# Reading a helix against HigA: a minibinder built one change at a time

The surface this binder covers is part greasy, part acidic: a groove where the target's flexible N-terminal stretch meets a negatively charged helix and a glycine-rich turn. The target is the Addiction module antidote protein, HigA family, from Leptolyngbyaceae, an antitoxin of the kind bacteria pair with a toxin. The binder is a 91-residue helical minibinder.

Target sequence: MTETRFNHLPLCDRPMPAAEVIKDMYMEDMSGAQLATAIDVSASTVSRMLNGKSALTPELAIKICAHIGGSPAVLMRIETEYRLAIAQLETDTSKIKPRELVTA

Starting binder sequence: MSEEEREAYFEVAVLLLMLKKKADRGEEFTERNRRILREIAEFLKEEFGVDLSGYLERYPDEEVVKILAEKAAELFGDTQIGEGLLRVIER

Backbone model:
């Protein structure tokens, strides 16, 4: 990932999937089907991502950004922050102990 | 446009989108949010010679978001990132 001037973590105050960015910036005058055709993926693949039924993958992010511009790295940061935020609410680590130091 | 410029422009656009959405929900901006606005203004000054720092001192946070978004979209030129940003602020 190329470091940028604005590399703030977390990027969002409130968790947001990358699909929301894509929809808000680009999907007013472009359908999911048009996007799928433009990047040569199935309409089902795009629809599942846009509707929150599947995570944005790096490969899909690269294809989308090739068509609409933007940065796959930024989209993946947003998606990763979103997925991590949800997982942190749902994952219990209270029974997991930190690893003891191992001398090599 | 270089990959580094595209990444920076898109990051600015995403930050402004998130702040626009926060303003639309009627939520008060945090100090982190205001720091981001200052950093965006400094970015535009450094990259394009446009000094918008005076707006940060004179206008409500939600108006600063709109001003920065409109100017950023103008300065990014004929880019899909700039067009996407305009769609967001026109809502």
């Amino acid at each position: 990932m190329t470091e940028t001037r604005f590399n703030h973590l977390p990027l969002c105050d409130r968790p947001m999937p990358a699909a929301e960015v894509i929809k808000d910036m680009y999907m007013e005058d472009m359908s999911g089907a048009q996007l799928a055709t433009a990047i040569d993926v199935s309409a089902s693949t795009v629809s599942r991502m846009l509707n929150g039924k599947s995570a944005l993958t790096p490969e899909l992010a690269i294809k989308i950004c090739a068509h609409i511009g933007g940065s796959p790295a930024v989209l993946m940061r947003i998606e990763t922050e979103y997925r991590l935020a949800i997982a942190q609410l749902e994952t219990d680590t209270s029974k997991i102990k930190p690893r003891e130091l191992v001398t090599a | 446009m270089s990959e580094e410029e595209r990444e920076a422009y898109f990051e600015v656009a995403v930050l402004l989108l998130m702040l626009k959405k926060k303003a639309d929900r009627g939520e008060e901006f945090t100090e982190r949010n205001r720091r981001i606005l200052r950093e965006i203004a400094e970015f535009l000054k450094e990259e394009f010679g446009v000094d918008l720092s005076g707006y940060l001192e004179r206008y409500p946070d939600e108006e600063v978001v709109k001003i920065l978004a409109e100017k950023a979209a103008e300065l990014f030129g004929d880019t899909q990132i700039g067009e996407g940003l305009l769609r967001v602020i026109e809502r």

The binder's helix 1 does most of the touching. Its F10 sits among the target's M25, G70, S71, V74 and L75, while L15 reaches F6 and L11. Farther along, K21 faces the acidic E20 and D24. Helix 2 covers the target's N-terminal stretch, and helix 5 lies near D24, M25 and the glycine turn.

Every effect on binding described here comes from a structure prediction model, not from a laboratory test. Each step is compared with the incumbent, the best design so far, which at first is the starting design.

## 1. K21E + F43R

Two binder positions change together. K21, on helix 1, forms salt bridges with the target's E20 and D24 and rests against M16. F43, on helix 2, lies against the target's R5 and F6.

The pair is predicted to impair binding severely, and the incumbent stays. The model settles on no reliable placement for this variant, so its new contacts can't be read. A likely reason is charge: E21 would bring a negative group to an acidic patch, and R43 a positive one close to R5. The two effects can't be separated.

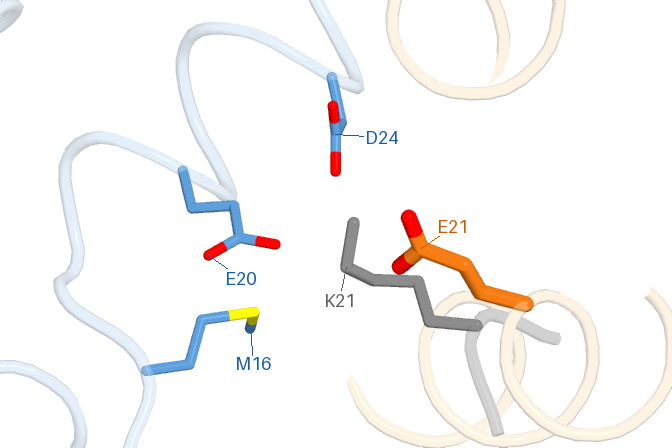
The K21E change laid onto the earlier design's pose, with the old side chain in gray, the new one in orange and the target's M16, E20 and D24 in blue. Only one of the repeated predictions is pictured each time, with dashes for its possible hydrogen bonds; the text counts only contacts that most of the models share.

## 2. M18N + A73V

M18, on helix 1, touches the target's L11 and C12. The binder's own A73, on helix 4, has no steady contact with the target.

Predicted affinity rises, so N18 and V73 are both carried forward. N18 keeps C12 and hydrogen-bonds to the backbone of the target's L11 and D13, whereas V73 still touches nothing on the target. Swapping a greasy side chain for a small polar one probably suits this exposed backbone, but V73 may contribute in ways the contacts don't show.

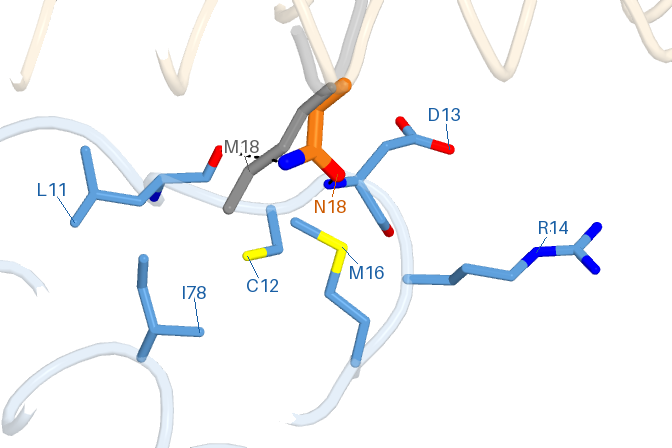
M18N beside the target's L11, C12, D13, R14, M16 and I78.

## 3. L15A

On helix 1, L15 fills space against the target's F6 and L11. Alanine keeps the greasy character but removes most of the bulk.

This change is predicted to impair binding, and L15 stays. A15 loses F6 and only just reaches L11. The likely reason is size: alanine is too small to hold on to L11 properly.

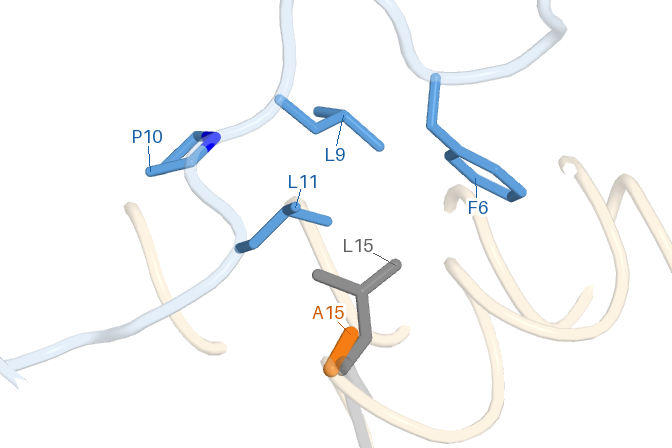
L15A beside the target's F6, L9, P10 and L11.

## 4. V88I

V88 sits on helix 5, near the binder's C-terminal end, and touches the target's D24 and M25. Isoleucine is one carbon larger.

Predicted affinity falls, so valine remains. I88 keeps M25 but loses D24, and the neighboring L17 trades M16 and M25 for D24. The extra bulk may simply fit less well here.

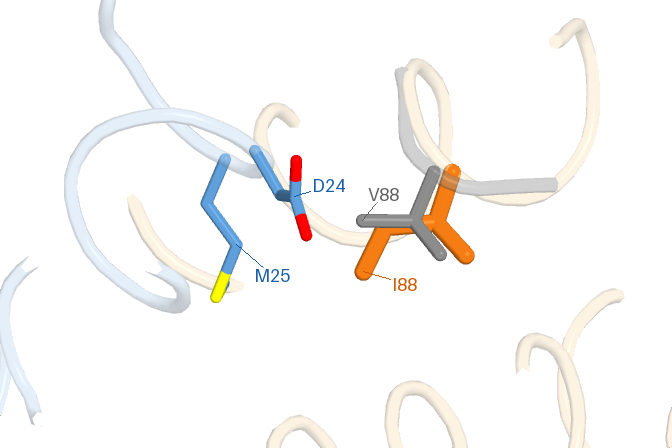
V88I beside the target's D24 and M25.

## 5. R25V

R25, toward the end of helix 1, has mixed company: a salt bridge with the target's D13, and the like-charged R14 close by. Valine removes the charge altogether.

Predicted binding is about the same, and the change is not carried forward. V25 has no steady contact with the target. One plausible reading is that the attraction to D13 and the repulsion from R14 roughly cancel, so that losing both costs little.

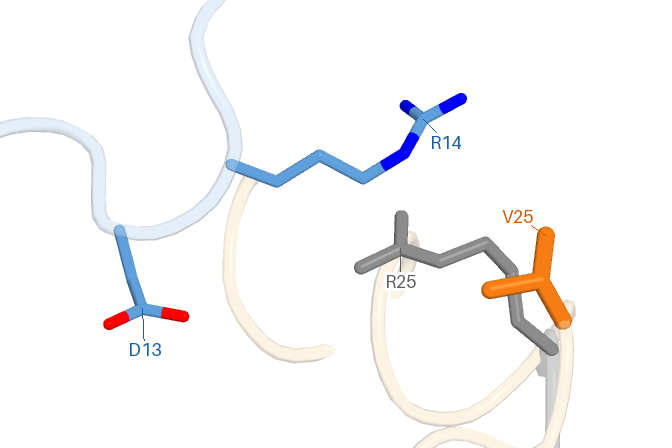
R25V beside the target's D13 and R14.

## 6. L17F

L17 is on helix 1, against the target's M16 and M25. Phenylalanine offers a larger, aromatic surface.

The model expects weaker binding, and the incumbent keeps its leucine. Yet F17 touches more than L17 did: M16, V21, D24 and M25. Contact at this position therefore doesn't explain the result. The larger ring may disturb its neighbors, since the binder's F10 loses M25 and V88 loses D24.

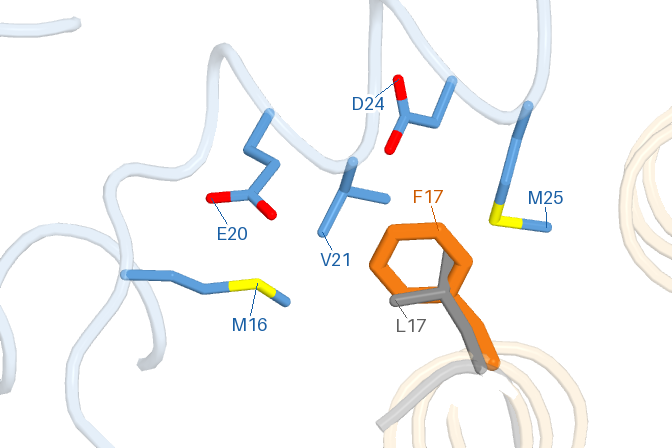
L17F beside the target's M16, E20, V21, D24 and M25.

## 7. N33R + E39M

Both positions are on helix 2. N33 hydrogen-bonds to the target's D13, and E39 hydrogen-bonds to H8 while resting against H8 and L9.

Together the changes are predicted to impair binding badly, and neither is kept. The binder is now placed differently on the target: R33 forms a salt bridge with D24 and touches M25, and M39 meets M16 and I78. These contacts belong to another arrangement, so they say little about either change alone.

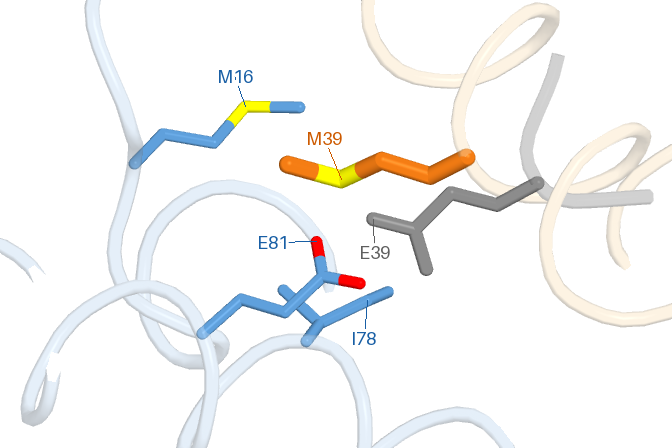
E39M in the new pose, with the old binder laid onto it, beside the target's M16, I78 and E81.

## 8. V88L

Helix 5's V88 again touches the target's D24 and M25. Leucine is the same size as isoleucine but branches farther from the backbone.

Predicted affinity falls, and valine stays. L88 has no steady contact with the target, so both partners are lost. As with isoleucine, the larger side chain seems not to fit this spot.

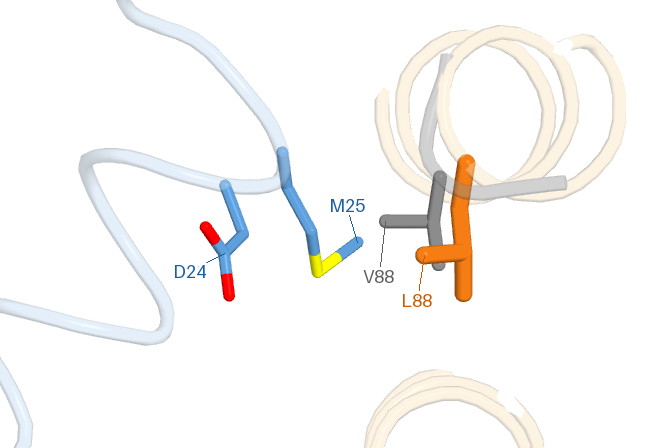
V88L beside the target's D24 and M25.

## 9. Q80D

Q80, on helix 5, hydrogen-bonds to the backbone of the target's H67 and G69 and lies against I68. Aspartate is shorter and carries a negative charge.

This change is predicted to improve binding, and D80 joins the incumbent. The new side chain hydrogen-bonds to Y26 and to the backbone of G70, and it also touches Y26 and G69. A short acidic group appears to suit these polar partners better than the longer, neutral glutamine.

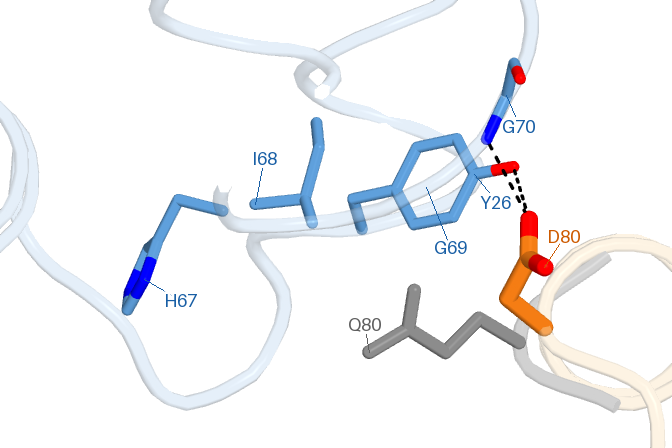
Q80D beside the target's Y26, H67, I68, G69 and G70.

## 10. K21P + D80A

K21 on helix 1 holds its salt bridges with the target's E20 and D24. D80 on helix 5 has its hydrogen bonds to Y26 and the backbone of G70.

A large drop in predicted affinity follows, and both old residues stay. P21 has no steady contact with the target. A80 touches I68, and only its backbone still hydrogen-bonds to Y26. Both changes remove charged side chains that had partners, and proline is also a poor fit inside a helix, but the pair doesn't show which loss matters more.

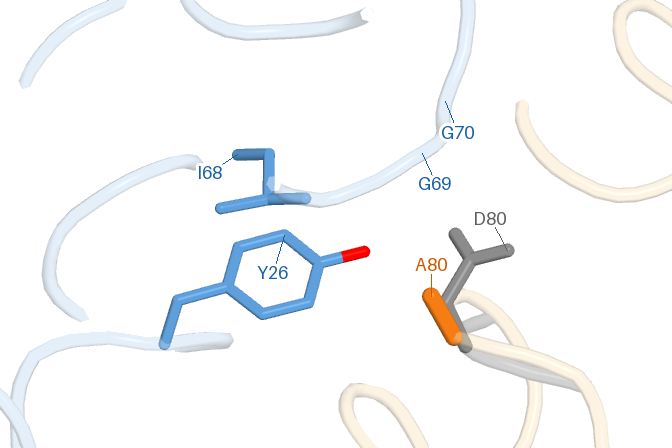
D80A beside the target's Y26, I68, G69 and G70.

## 11. I36M

I36, on helix 2, touches the target's L9 at the edge of the interface. Methionine is also greasy, but more flexible.

Predicted binding hardly moves, and isoleucine remains. M36 leaves L9 and only grazes P10, while the binder's E39 gives up H8 for a salt bridge with the target's R5. Small losses and gains may be offsetting each other.

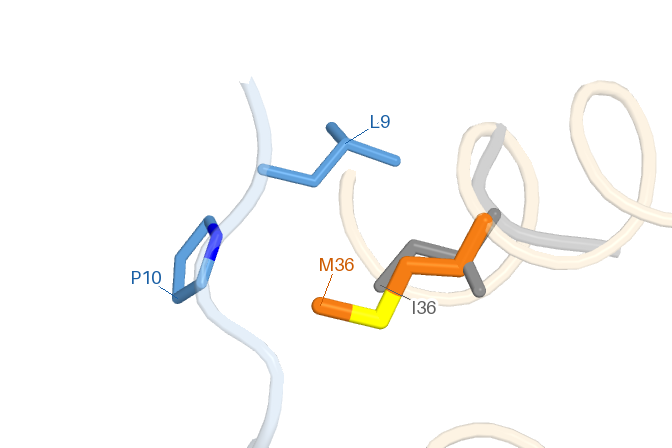
I36M beside the target's L9 and P10.

## 12. E39P

E39, on helix 2, hydrogen-bonds to the target's H8 and rests against H8 and L9.

The variant is predicted to bind less well, so E39 is retained. P39 touches F6 and L9 but has lost the hydrogen bond to H8. Proline also tends to disturb helices, which may be why contacts elsewhere slip: K21 no longer touches E20, and I36 loses L9.

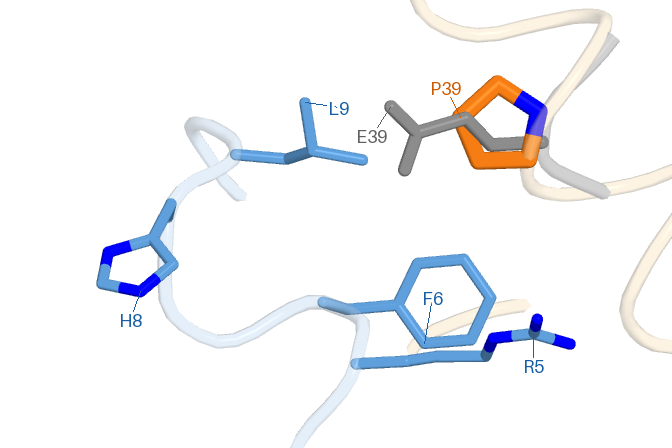
E39P beside the target's R5, F6, H8 and L9.

## 13. V88I

This is the change from step 4, now tried alongside D80. In this incumbent, V88 touches only the target's D24.

Binding is again predicted to be impaired, and valine stays. I88 touches M25 instead of D24, just as it did before. Extra bulk remains the simplest explanation, though one exchanged contact is thin evidence.

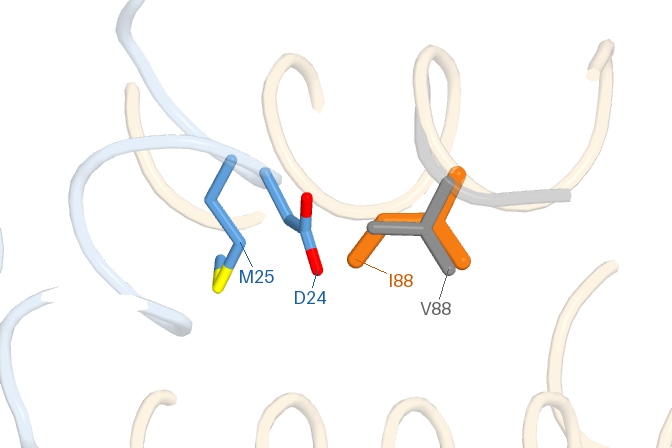
V88I beside the target's D24 and M25, in the design that carries D80.

## 14. L15V

L15, on helix 1, still sits against the target's F6 and L11. Valine is smaller than leucine but larger than alanine.

Predicted affinity rises, and V15 is carried forward. It gives up F6 but keeps L11. An intermediate size may be enough to hold L11 without crowding. The contacts explain this only in part, because V12 also loses F6 and I36 loses L9, while the clearest gain is N18 touching M16.

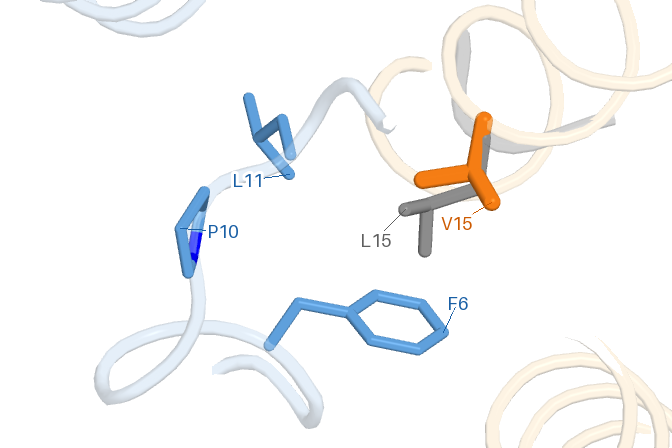
L15V beside the target's F6, P10 and L11.

## 15. L85V

L85 is on helix 5 and makes only marginal contact with the target's M25. Valine is slightly smaller.

The model predicts a large loss of binding, and leucine stays. V85 has the same marginal contact with M25, so the interface at this position doesn't explain the result. Perhaps L85 matters more for packing inside the binder, but the contacts can't confirm that.

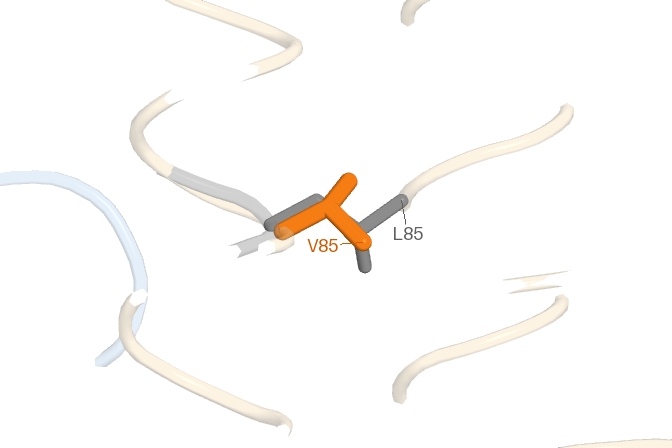
L85V on helix 5, with no target residue close enough to be drawn.

## 16. N18Y + D80F

N18, on helix 1, touches the target's C12 and M16 and hydrogen-bonds to the backbone of D13 and R14. D80, on helix 5, hydrogen-bonds to Y26 and the backbone of G70. Both small polar residues become large aromatic ones.

Predicted affinity falls steeply, and neither change is kept. Y18 hydrogen-bonds to D13 and to the backbone of R14 but loses C12 and M16. F80 touches I68, with only its backbone hydrogen-bonding to Y26. Large rings may suit these polar spots poorly, though the blame can't be divided.

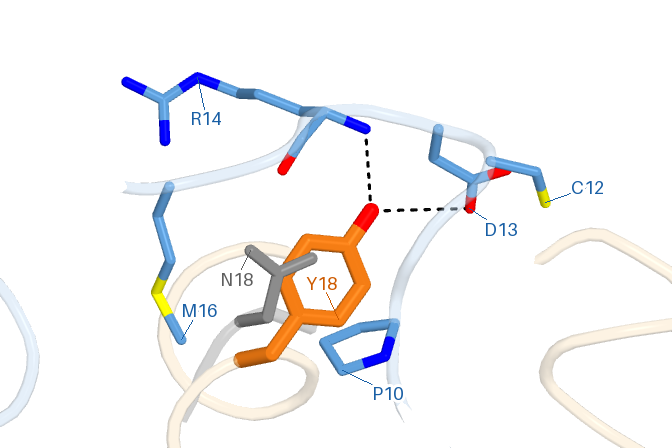
N18Y beside the target's P10, C12, D13, R14 and M16.

## 17. R6A + V88A

R6, near the start of helix 1, touches the target's G70 and hydrogen-bonds to its backbone. V88, on helix 5, touches D24.

The pair is predicted to impair binding greatly, and both original residues remain. A6 has no steady contact with the target, while A88 touches D24 and M25. The whole binder also shifts, and L17 loses V21 and D24. Losing R6's hydrogen bond is a plausible cause, but the pairing leaves it unproven.

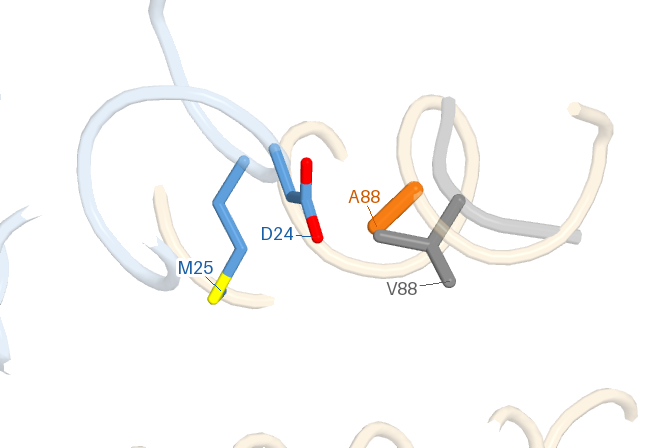
V88A beside the target's D24 and M25.

## 18. K21R

K21 rests against the target's M16 and E20 and forms salt bridges with E20 and D24. Arginine keeps the positive charge on a bulkier head.

Even so, the change is predicted to impair binding, and lysine stays. R21 keeps both salt bridges and its contact with E20 but loses M16. Charge alone is evidently not enough for the model; the larger head may fit less well.

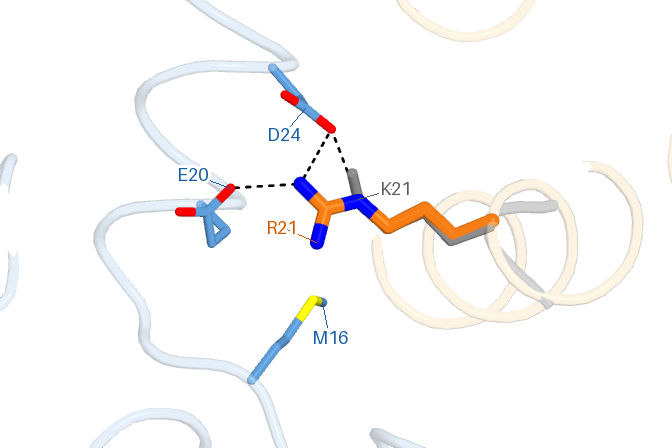
K21R beside the target's M16, E20 and D24.

## 19. D80F + R91Q

D80 has its hydrogen bonds to Y26 and the backbone of G70. R91, at the binder's C-terminal end, forms a salt bridge with the target's D24 and hydrogen-bonds to its backbone.

Predicted binding is much weaker, and the incumbent stands. F80 touches only I68 and G69, and Q91 hardly reaches D24. Both changes give up charge and hydrogen bonds, a likely cause, but the two can't be told apart.

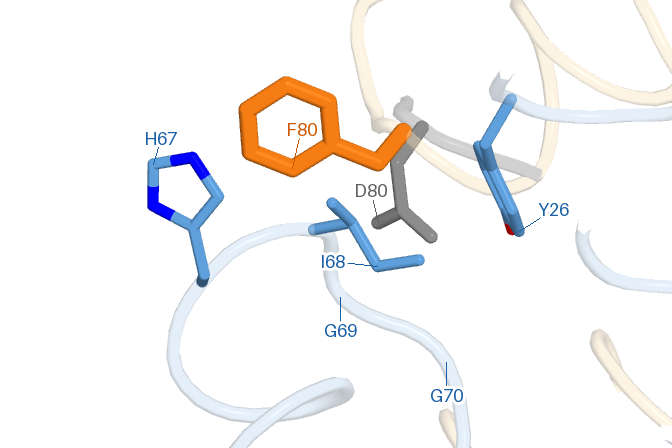
D80F beside the target's Y26, H67, I68, G69 and G70.

## The design that remains

The best design is the incumbent from step 14. It carries M18N, A73V, Q80D and L15V, and its predicted affinity is far higher than the starting design's.

Final binder sequence: MSEEEREAYFEVAVVLLNLKKKADRGEEFTERNRRILREIAEFLKEEFGVDLSGYLERYPDEEVVKILAEKAVELFGDTDIGEGLLRVIER

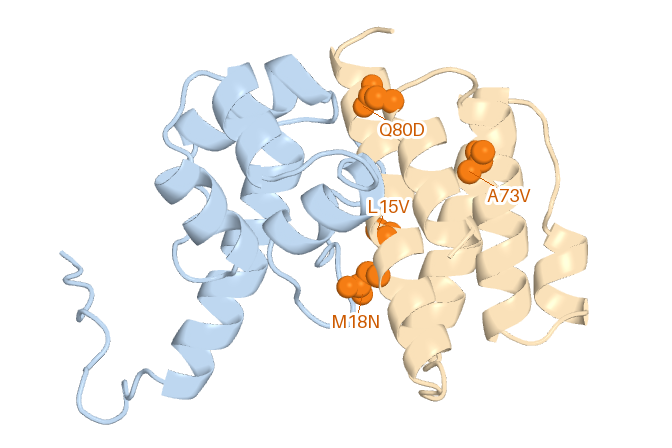
The whole final complex, with the target in pale blue, the binder in pale orange and the side chains that differ from the start as orange spheres.

## What this target wants from a binder

The predictions favor a helix that is greasy where it meets the groove and positively charged where it meets the acidic helix. At position 21, facing E20 and D24, they favor lysine: arginine alone does worse, and glutamate and proline each appear in a pair that does much worse.

Facing L11, position 15 seems to want a mid-sized greasy residue, with valine ahead of leucine and alanine behind it. Position 17 favors leucine over phenylalanine. Position 88 favors valine over isoleucine or leucine; alanine there was tried only alongside R6A.

Small polar side chains look best where the target offers hydrogen-bonding partners. Aspartate at position 80, near Y26 and G70, is the clearest case, since it beats glutamine on its own. Asparagine at position 18, near D13 and R14, is promising, but it arrived with A73V. Aromatic replacements at these two positions appear only in pairs that fare much worse.

Position 85 favors leucine despite its slight contact with the target, a reminder that contacts don't tell the whole story. Positions 25 and 36 seem tolerant of the one change tried at each. On helix 2, position 39 favors glutamate over proline. R6 and R91 have fitting partners in G70 and D24, but their value is untested in isolation. Above all, the predictions advise against negative charge facing E20 and D24, proline within the binding helices, and added bulk where a smaller side chain already fits.